# Antibody Fv variants against an aldolase

The target was an aldolase from the Rhizobium/Agrobacterium group.

Target sequence: MYALRERGRALEDKFAYDQSFQFRAEARRNKLMGLWAASLLGVADADGYVQDLVSFTLDDKTLHDIATKLRHDFDAAGIAVTDEQLQAKMHDLLIEVVKEMQTA

Starting Fv, numbered sequentially along each chain: VH: QVQLVQSGAEVKKPGASVKVSCKASGYLSTNDFINWMRQAPGQGLEWMGWIDPSIGLTTYADKFQGRVTFTLDTSISTAYMELSRLRSDDTAVYYCARAHYSEKNPYSLIKIWGQGTLVTVSS VL: DVVMTQSPLSLPVTLGQPASISCRSSQSLVPRYGNNNLHWYLQKPGQSPQLLIYLVSNRASGVPDRFSGSGSGTDFTLKISRVEAEDVGVYYCMQPLYSPYTFGQGTKLEIK

A model of the two together, with the target as the first chain:
């Protein structure tokens, strides 16, 4: 019984830590996605665009899908970025962020 | 200290193509843009476009659309610019330049330039 | 395309004296919010261009405080309070707000 209880507590700690790390990594990735998108869109105020994008994806209670927002902005601007390219960029930037967080 | 090292000078005839390489001294990051500019002798700088090295997305200035191709070999951290149907007024020094974005550098500015590659087009 | 017009194109200056370079854009470089998108580069003899001033007035890392930038809208100025020998080269203004990115014609600064 002790081994199972201690094992369960370790799993709970791992999940809590993993959730916090994942949330921070995704928030940082979304900021980098904003900088990337601002360059593609030709936005004069890149910092303002990034702030708006991050606020859109981080509401009071729920996360909105950053890809949905970017899809709308790219389509409105006539920027030819496919959904596959968008997902690949999101993946590549998340990997970069995780590397930086683990080595810092 | 990321450095960009370009291929050597080239002499071409009108109608030929040239391919200039641009190698990053370290890993070419997914949060870089590689820009290409040129400078004719005694003239100013002219922007040709950029490539996003992570997904291969390119933007070309309209003047070069249809004649220029940017490519990338991520395994050796090297970007390429190929200009076709060369004319004598394509004689210039061609530069690659890196614009890097990160949380530490929120501005994606063109800061790091290669040494330039002289391309001479003569009949 | 946005045309960037520099003045003067040739600028001989005595060591220790001030220098001023003007840059005018054919379109306003003011965004709806934030700073004007105007940068300055220096190309020293035989070298690649280097970033000097970004967003009108911000000095790049390692740039001496004798360099300053100002302006808004369509009219911009780069000033050097006291010209030194290492300041010799060609100065370019540049806008990345509108595609294609465009540079001024350059201002060649020479001593004497």
């Amino acid at each position: 019984m002790y081994a199972l209880r201690e094992r369960g507590r370790a799993l709970e700690d791992k999940f809590a830590y993993d959730q916090s790390f994942q949330f921070r990594a995704e928030a940082r990735r979304n900021k980098l996605m904003g900088l990337w998108a601002a360059s593609l869109l030709g936005v004069a105020d890149a910092d303002g665009y990034v702030q708006d994008l991050v606020s859109f994806t981080l509401d009071d209670k729920t996360l909105h899908d950053i890809a949905t927002k970017l899809r709308h902005d790219f389509d409105a601007a006539g920027i030819a970025v496919t959904d596959e390219q968008l997902q690949a960029k999101m993946h590549d930037l998340l990997i970069e962020v995780v590397k930086e967080m683990q080595t810092a | 200290q990321v450095q960009l090292v370009q291929s050597g000078a080239e002499v071409k005839k009108p109608g030929a193509s040239v391919k200039v390489s641009c190698k990053a001294s370290g890993y070419l990051s997914t949060n870089d843009f590689i820009n290409w500019m040129r400078q004719a002798p005694g003239q100013g700088l002219e922007w040709m476009g950029w490539i996003d090295p992570s997904i291969g997305l390119t933007t070309y200035a309209d003047k070069f659309q249809g004649r220029v191709t940017f490519t990338l070999d991520t395994s050796i951290s090297t970007a390429y610019m190929e200009l076709s149907r060369l004319r004598s007024d394509d004689t210039a020094v061609y530069y690659c330049a890196r614009a890097h974005y990160s949380e530490k550098n929120p501005y994606s500015l063109i800061k790091i330039w290669g040494q330039g590659t002289l391309v001479t087009v003569s009949s | 395309d946005v045309v960037m017009t520099q003045s003067p194109l040739s600028l001989p200056v005595t060591l220790g004296q001030p220098a001023s370079i003007s840059c005018r854009s054919s379109q306003s470089l003011v965004p709806r919010y934030g700073n004007n998108n105007l940068h300055w580069y220096l190309q020293k003899p035989g070298q690649s261009p280097q970033l000097l001033i970004y967003l009108v007035s911000n000095r790049a890392s390692g740039v001496p405080d004798r360099f300053s930038g100002s302006g808004s809208g369509t009219d911009f100025t780069l000033k050097i309070s006291r010209v030194e020998a290492e300041d010799v080269g060609v100065y370019y203004c540049m806008q990345p707000l509108y595609s294609p990115y465009t540079f001024g014609q350059g201002t060649k600064l020479e001593i004497k």

All structures and binding effects described here, however plausible, were computed rather than measured.

## Heavy CDR-H3 and CDR-H2

The first variant carried heavy E103W in CDR-H3. The starting design could not be placed reliably on the target, so the glutamate had no known partners. The mutation was predicted to destabilize the complex. The variant's placement was also uncertain, leaving no contacts to explain the cost of trading a charge for a large ring.

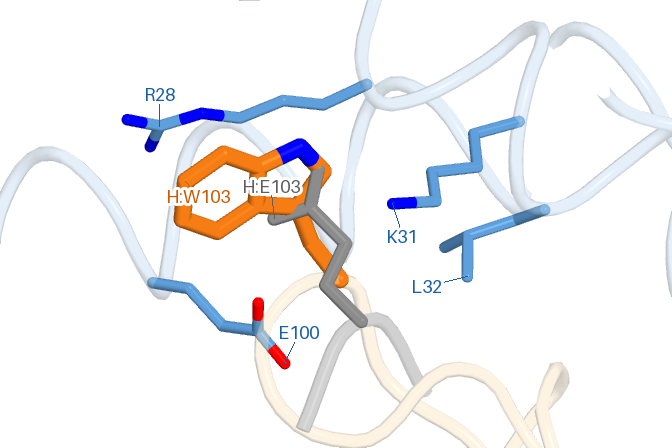
Heavy E103W, with the old side chain in gray, the new one in orange, and target R28, K31, L32 and E100 in blue. Throughout, dashed lines are the polar contacts of just the one model drawn; the discussion ignores those that don't recur across predictions.

Heavy D52W and heavy L57M changed two CDR-H2 residues whose contacts were likewise unknown. Together they were predicted to destabilize the complex relative to the start. No dependable binding mode emerged, and the two effects could not be separated.

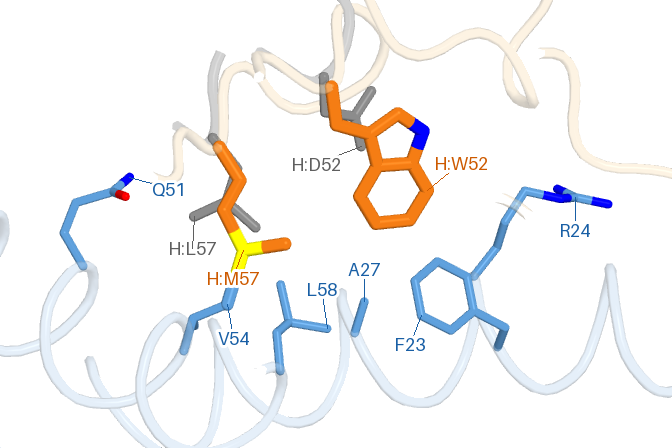
Heavy D52W and L57M near target F23, R24, A27, Q51, V54 and L58, with the old binder overlaid on the new pose.

In the same loop, heavy S54T added a methyl group to a serine with no assigned partner. The prediction was a less stable complex. Threonine kept the hydroxyl, but the model was too uncertain to show why it fared worse.

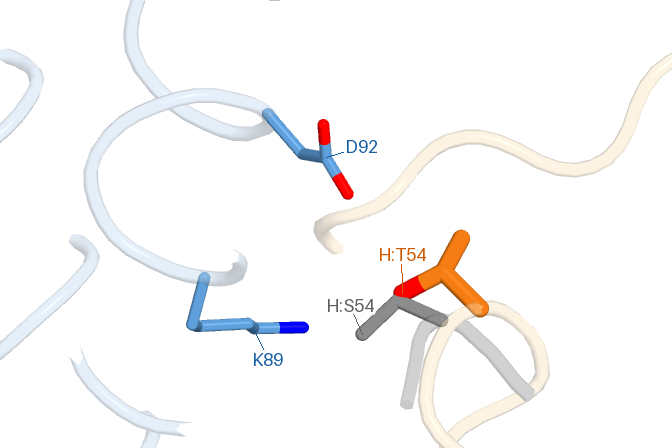
Heavy S54T beside target K89 and D92.

## Light CDR-L1 and the heavy loops

Light P31F and light N37F put phenylalanines at two CDR-L1 positions with no established contacts. Predicted stability stayed about the same, and the start remained the current lead. This variant could be placed, however: light F31 lay against target V43 and D45, and light F37 against target A44 and D45. A better-defined interface thus did not necessarily mean stronger predicted binding.

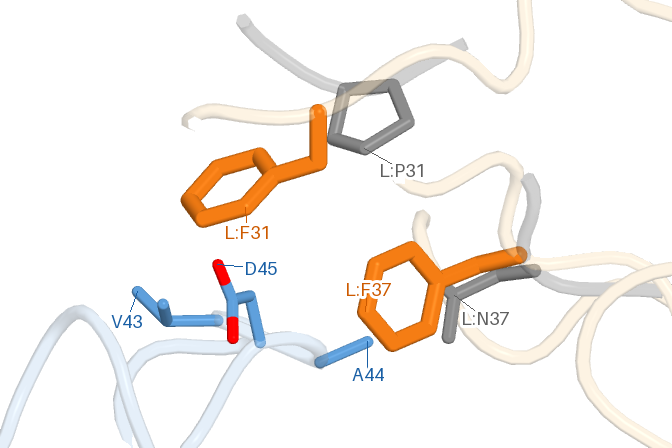
Light P31F and N37F with target V43, A44 and D45.

Heavy D52Y replaced the CDR-H2 aspartate alone, its partners still unresolved. This was predicted to destabilize the complex, and it gave no reliable structure. Alongside the tryptophan variant, it suggested that the position preferred a small or acidic side chain to an aromatic one.

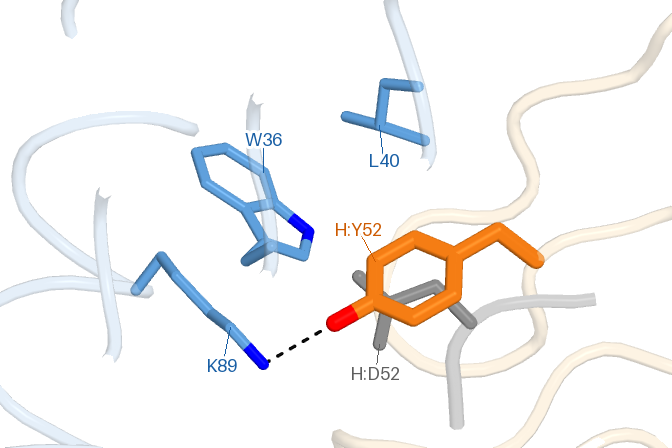
Heavy D52Y with target W36, L40 and K89.

Heavy S54Y put a much larger side chain in place of the nearby serine, whose contacts were also undefined. The complex was predicted to lose stability, and its geometry stayed uncertain. Since threonine and tyrosine both retained a hydroxyl, added bulk was a possible common cause.

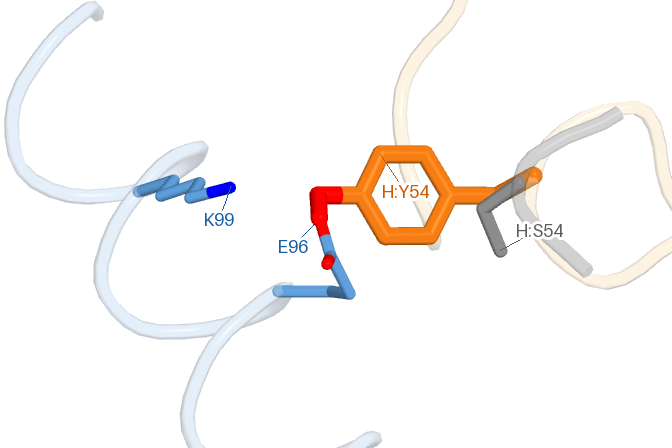
Heavy S54Y near target E96 and K99, with the old binder overlaid on the new pose.

The next variant paired heavy Y101F in CDR-H3 with light P31D in CDR-L1, neither old residue having known partners. The pair was predicted to destabilize the complex. One mutation removed a hydroxyl and the other added a charge, but without a trustworthy structure neither could be singled out.

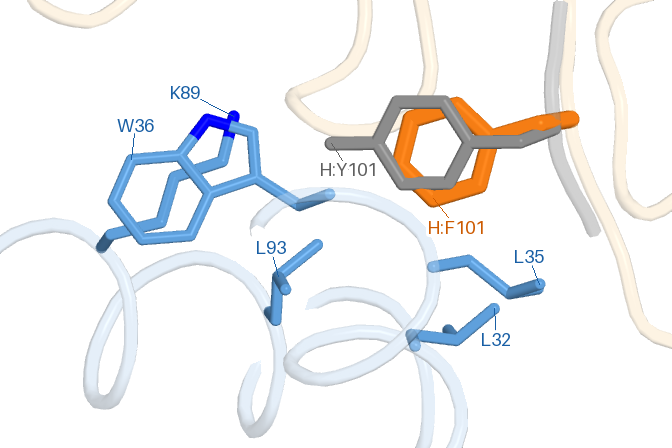
Heavy Y101F among target L32, L35, W36, K89 and L93.

Heavy Y101E and heavy Y107T removed two CDR-H3 rings whose positions on the target were undetermined. Destabilization was predicted, so the start remained the current lead. The variant had no dependable contacts to show which replacement mattered.

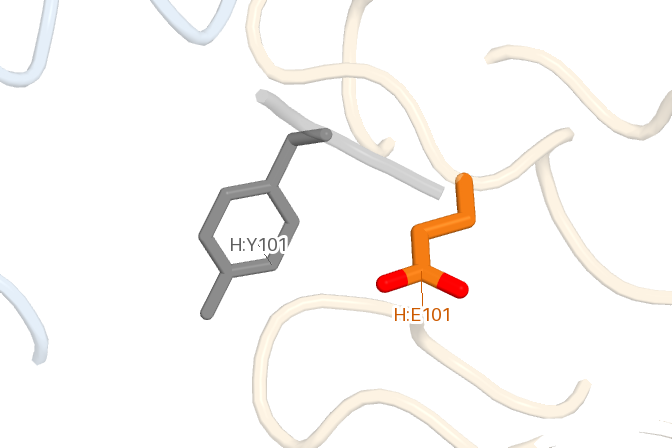
Heavy Y101E, with the old binder overlaid on the new pose and no target residue near enough to draw.

Heavy Y107A cut just one of those tyrosines, still without assigned contacts, down to a methyl group. It was predicted to stabilize the complex, and this variant became the current lead. The Fv now had a credible placement, in which heavy A107 only grazed target L35 and S39. With so little contact from alanine, the gain probably came from removing a ring that obstructed the approach to this helix. Any similar benefit from threonine may have been masked by heavy Y101E.

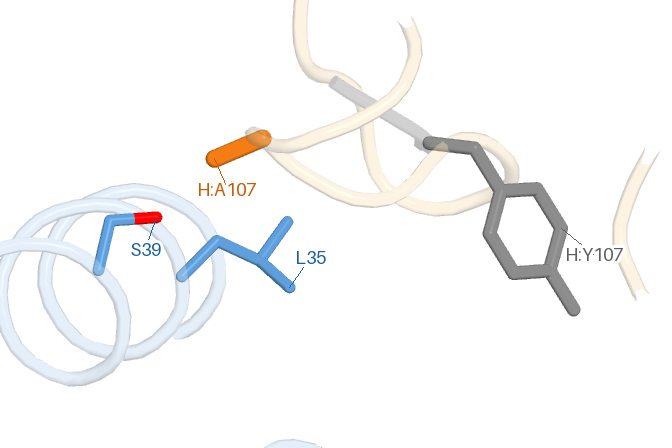
Heavy Y107A beside target L35 and S39, with the old binder overlaid on the new pose.

## CDR-H1, CDR-L1 and CDR-H3

Heavy F33V shortened a CDR-H1 side chain that rested against target W36, S39 and L40. Compared with the current lead, it was predicted to destabilize the complex severely. The Fv could no longer be placed reliably. Valine was hydrophobic too, but probably lacked the reach and broad face needed to cover this largely nonpolar patch.

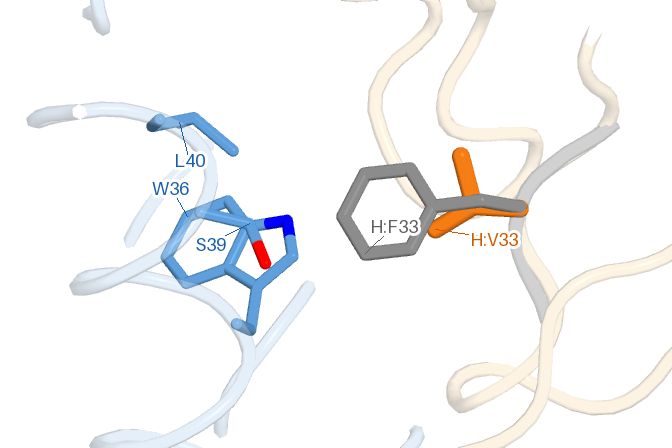
Heavy F33V with target W36, S39 and L40, the variant overlaid on the earlier design's pose.

Light R32P altered a CDR-L1 residue whose backbone formed a hydrogen bond with target D45. The mutation was predicted to destabilize the complex, and the binding mode became uncertain. Proline, with its constrained backbone and no amide hydrogen, may have disrupted that bond or reshaped the loop.

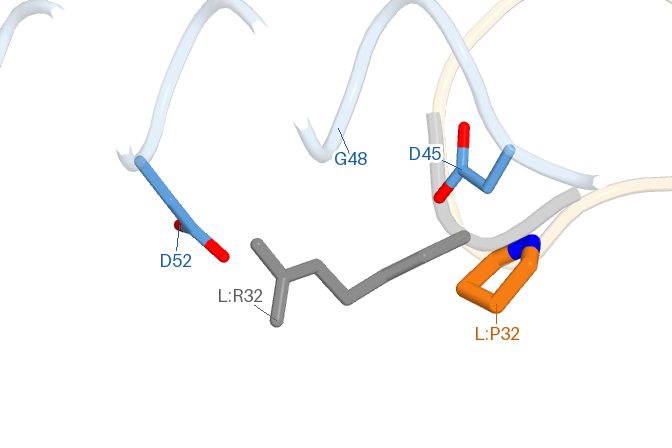
Light R32P near target D45, G48 and D52.

Heavy T30P and light N35K came together. Heavy T30 lay against target D92 and E96 and hydrogen-bonded through its backbone to target K89, while light N35 just brushed target D47. A large stabilization was predicted, and both mutations joined heavy Y107A in the current lead. The new residues made the same contacts as the old, so contacts did not explain the gain. Proline may have stiffened CDR-H1 in a useful shape, and lysine may have suited the acidic surface nearby, but neither was tested alone.

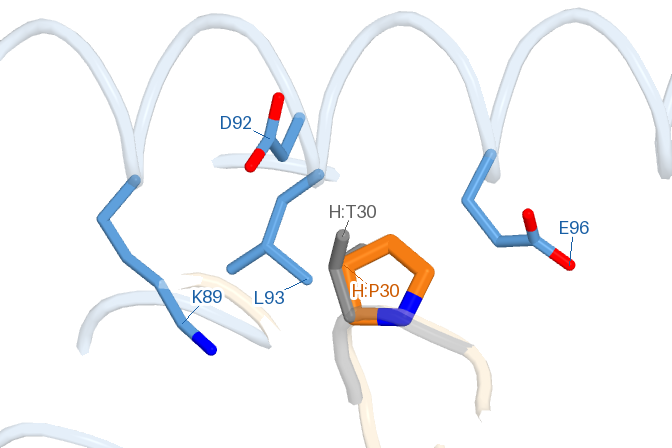
Heavy T30P with target K89, D92, L93 and E96.

Heavy Y101V replaced a tyrosine that nestled against target L32, L35 and W36 and hydrogen-bonded to target K89. It was predicted to destabilize the complex greatly, and no reliable placement remained. Tyrosine apparently served two roles, covering a hydrophobic surface and reaching a polar partner, and valine could not match it. This fitted the earlier losses with phenylalanine and glutamate here, although each had come with a second mutation.

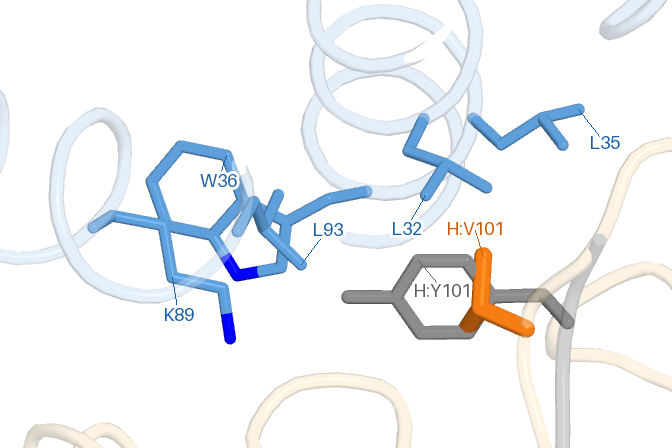
Heavy Y101V among target L32, L35, W36, K89 and L93.

## The light loops at target G42–D45, and CDR-H2

Light P31D and light L97S changed residues that leaned on target D45 and A44, respectively. The pair was predicted to stabilize the complex and was carried forward. Light D31 contacted target V43 and A44 and hydrogen-bonded to the backbone of target A44 and D45, while light S97 bonded to the backbone of target G42. Elsewhere, light R32 and Y33 lost their backbone bonds to target D45, and heavy S54 moved its hydrogen bond from target K89 to target D92 while resting against the lysine.

Small polar side chains plausibly suited the exposed backbone of this target loop. Neither mutation could take sole credit, and light P31D had earlier been part of a losing pair, with heavy Y101F in the starting design.

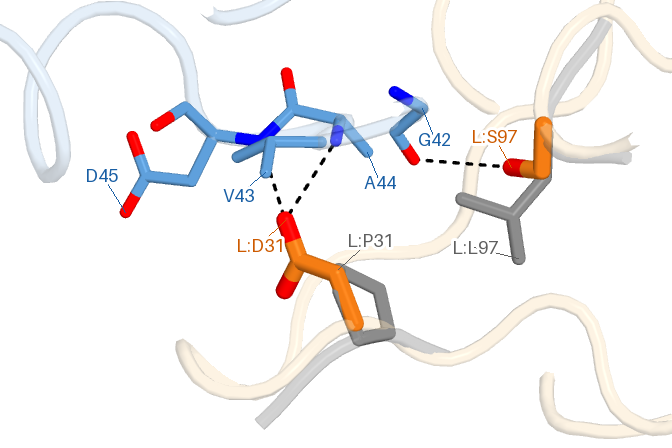
Light P31D and L97S along target G42, V43, A44 and D45, with the old binder overlaid on the new pose.

Heavy D52Y was then combined with light S97Y. The aspartate formed a salt bridge with target K89 and a hydrogen bond with target W36, and the serine bonded to the backbone of target G42. The complex was predicted to be far less stable, with no dependable binding mode. Both tyrosines probably disrupted close polar contacts. Only heavy D52Y had also been unfavorable alone, so the share due to light S97Y was unknown.

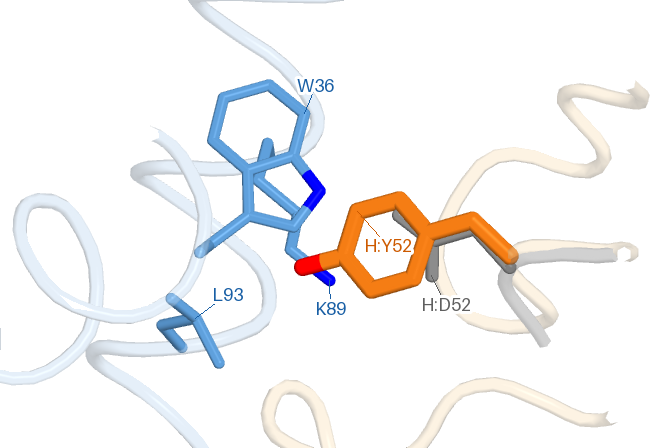
Heavy D52Y with target W36, K89 and L93, the variant overlaid on the earlier design's pose.

Another variant combined heavy I55D with light N37Y. Heavy I55 sat against target Q85, A88 and K89, while light N37 touched target A44 and hydrogen-bonded to the backbone of target G42. These mutations were predicted to destabilize the complex sharply, and the new contacts could not be resolved. Aspartate may have spoiled nonpolar packing, or tyrosine may have sacrificed the backbone bond. A ring at light 37 had been tolerated in the double phenylalanine variant, so bulk alone was a doubtful explanation.

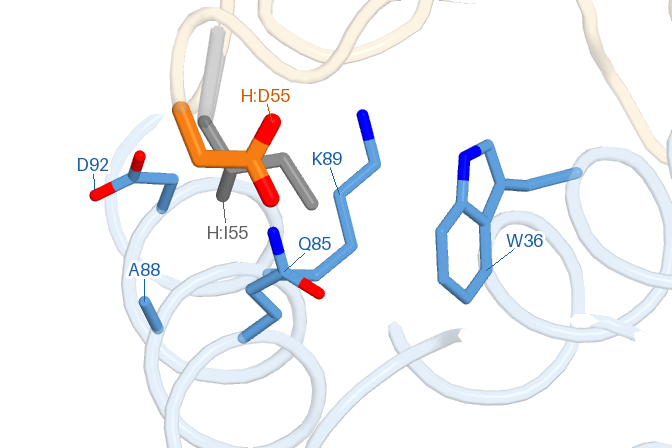
Heavy I55D near target W36, Q85, A88, K89 and D92, the variant overlaid on the earlier design's pose.

Light P96L replaced a CDR-L3 proline that made only glancing contact with target G42. The mutation was predicted to stabilize the complex and entered the current lead. Leucine likewise scarcely reached target G42, so local contacts did not account for the result. Farther away, heavy P106 gained contact with target L35, and heavy S54 returned its hydrogen bond to target K89 while shifting its packing to target D92. The mutation may have subtly adjusted how the two chains sat on the target.

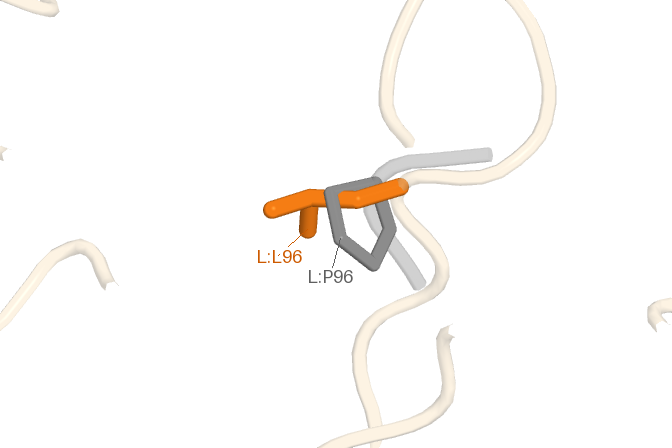
Light P96L, with no target residue near enough to draw.

## The whole interface

The best design overall carried heavy T30P and Y107A with light P31D, N35K, P96L and L97S. It was predicted to form a far more stable complex than the start, and its interface was modelled with confidence.

Final Fv: VH: QVQLVQSGAEVKKPGASVKVSCKASGYLSPNDFINWMRQAPGQGLEWMGWIDPSIGLTTYADKFQGRVTFTLDTSISTAYMELSRLRSDDTAVYYCARAHYSEKNPASLIKIWGQGTLVTVSS VL: DVVMTQSPLSLPVTLGQPASISCRSSQSLVDRYGKNNLHWYLQKPGQSPQLLIYLVSNRASGVPDRFSGSGSGTDFTLKISRVEAEDVGVYYCMQLSYSPYTFGQGTKLEIK

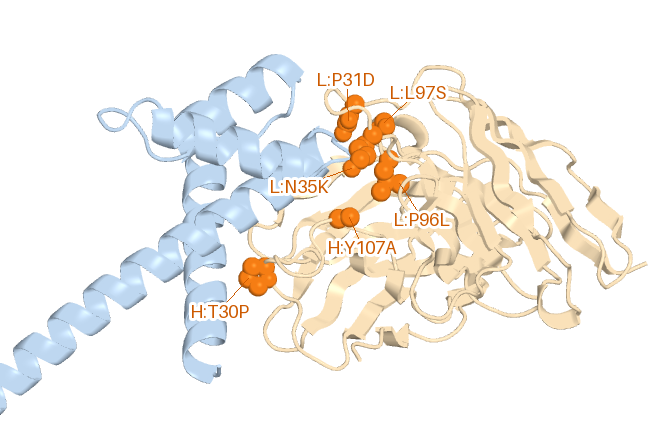
The final complex, with the target in pale blue, the binder in pale orange, and side chains that differ from the start as orange spheres.

The predictions favored aromatic anchors on the target's hydrophobic helix face: heavy F33 against target W36 and L40, and heavy Y101 against target L32, L35 and W36. Heavy 107 did better as a small alanine. Target K89 was a polar hub, engaged by acidic heavy D52, the hydroxyls of heavy S54 and Y101, and the backbone of heavy P30, with nonpolar heavy I55 alongside. Heavy E103 formed a salt bridge with target R28, which may explain why tryptophan fared poorly there.

On the light chain, the favored design met the backbone of target G42–D45 with small polar residues, notably light D31 and N37. Light Y33 spread across target V43, D45, G48 and Y49 and hydrogen-bonded to target D52, and light K35 lay against target D45. Leucine was preferred to proline at light 96, possibly for indirect reasons.

The predictions argued against shrinking either aromatic anchor, enlarging heavy 52 or 54, and placing proline at light 32. With less certainty, because the mutations came in pairs, they also disfavored an acid at heavy 55 and tyrosine at light 37 or 97.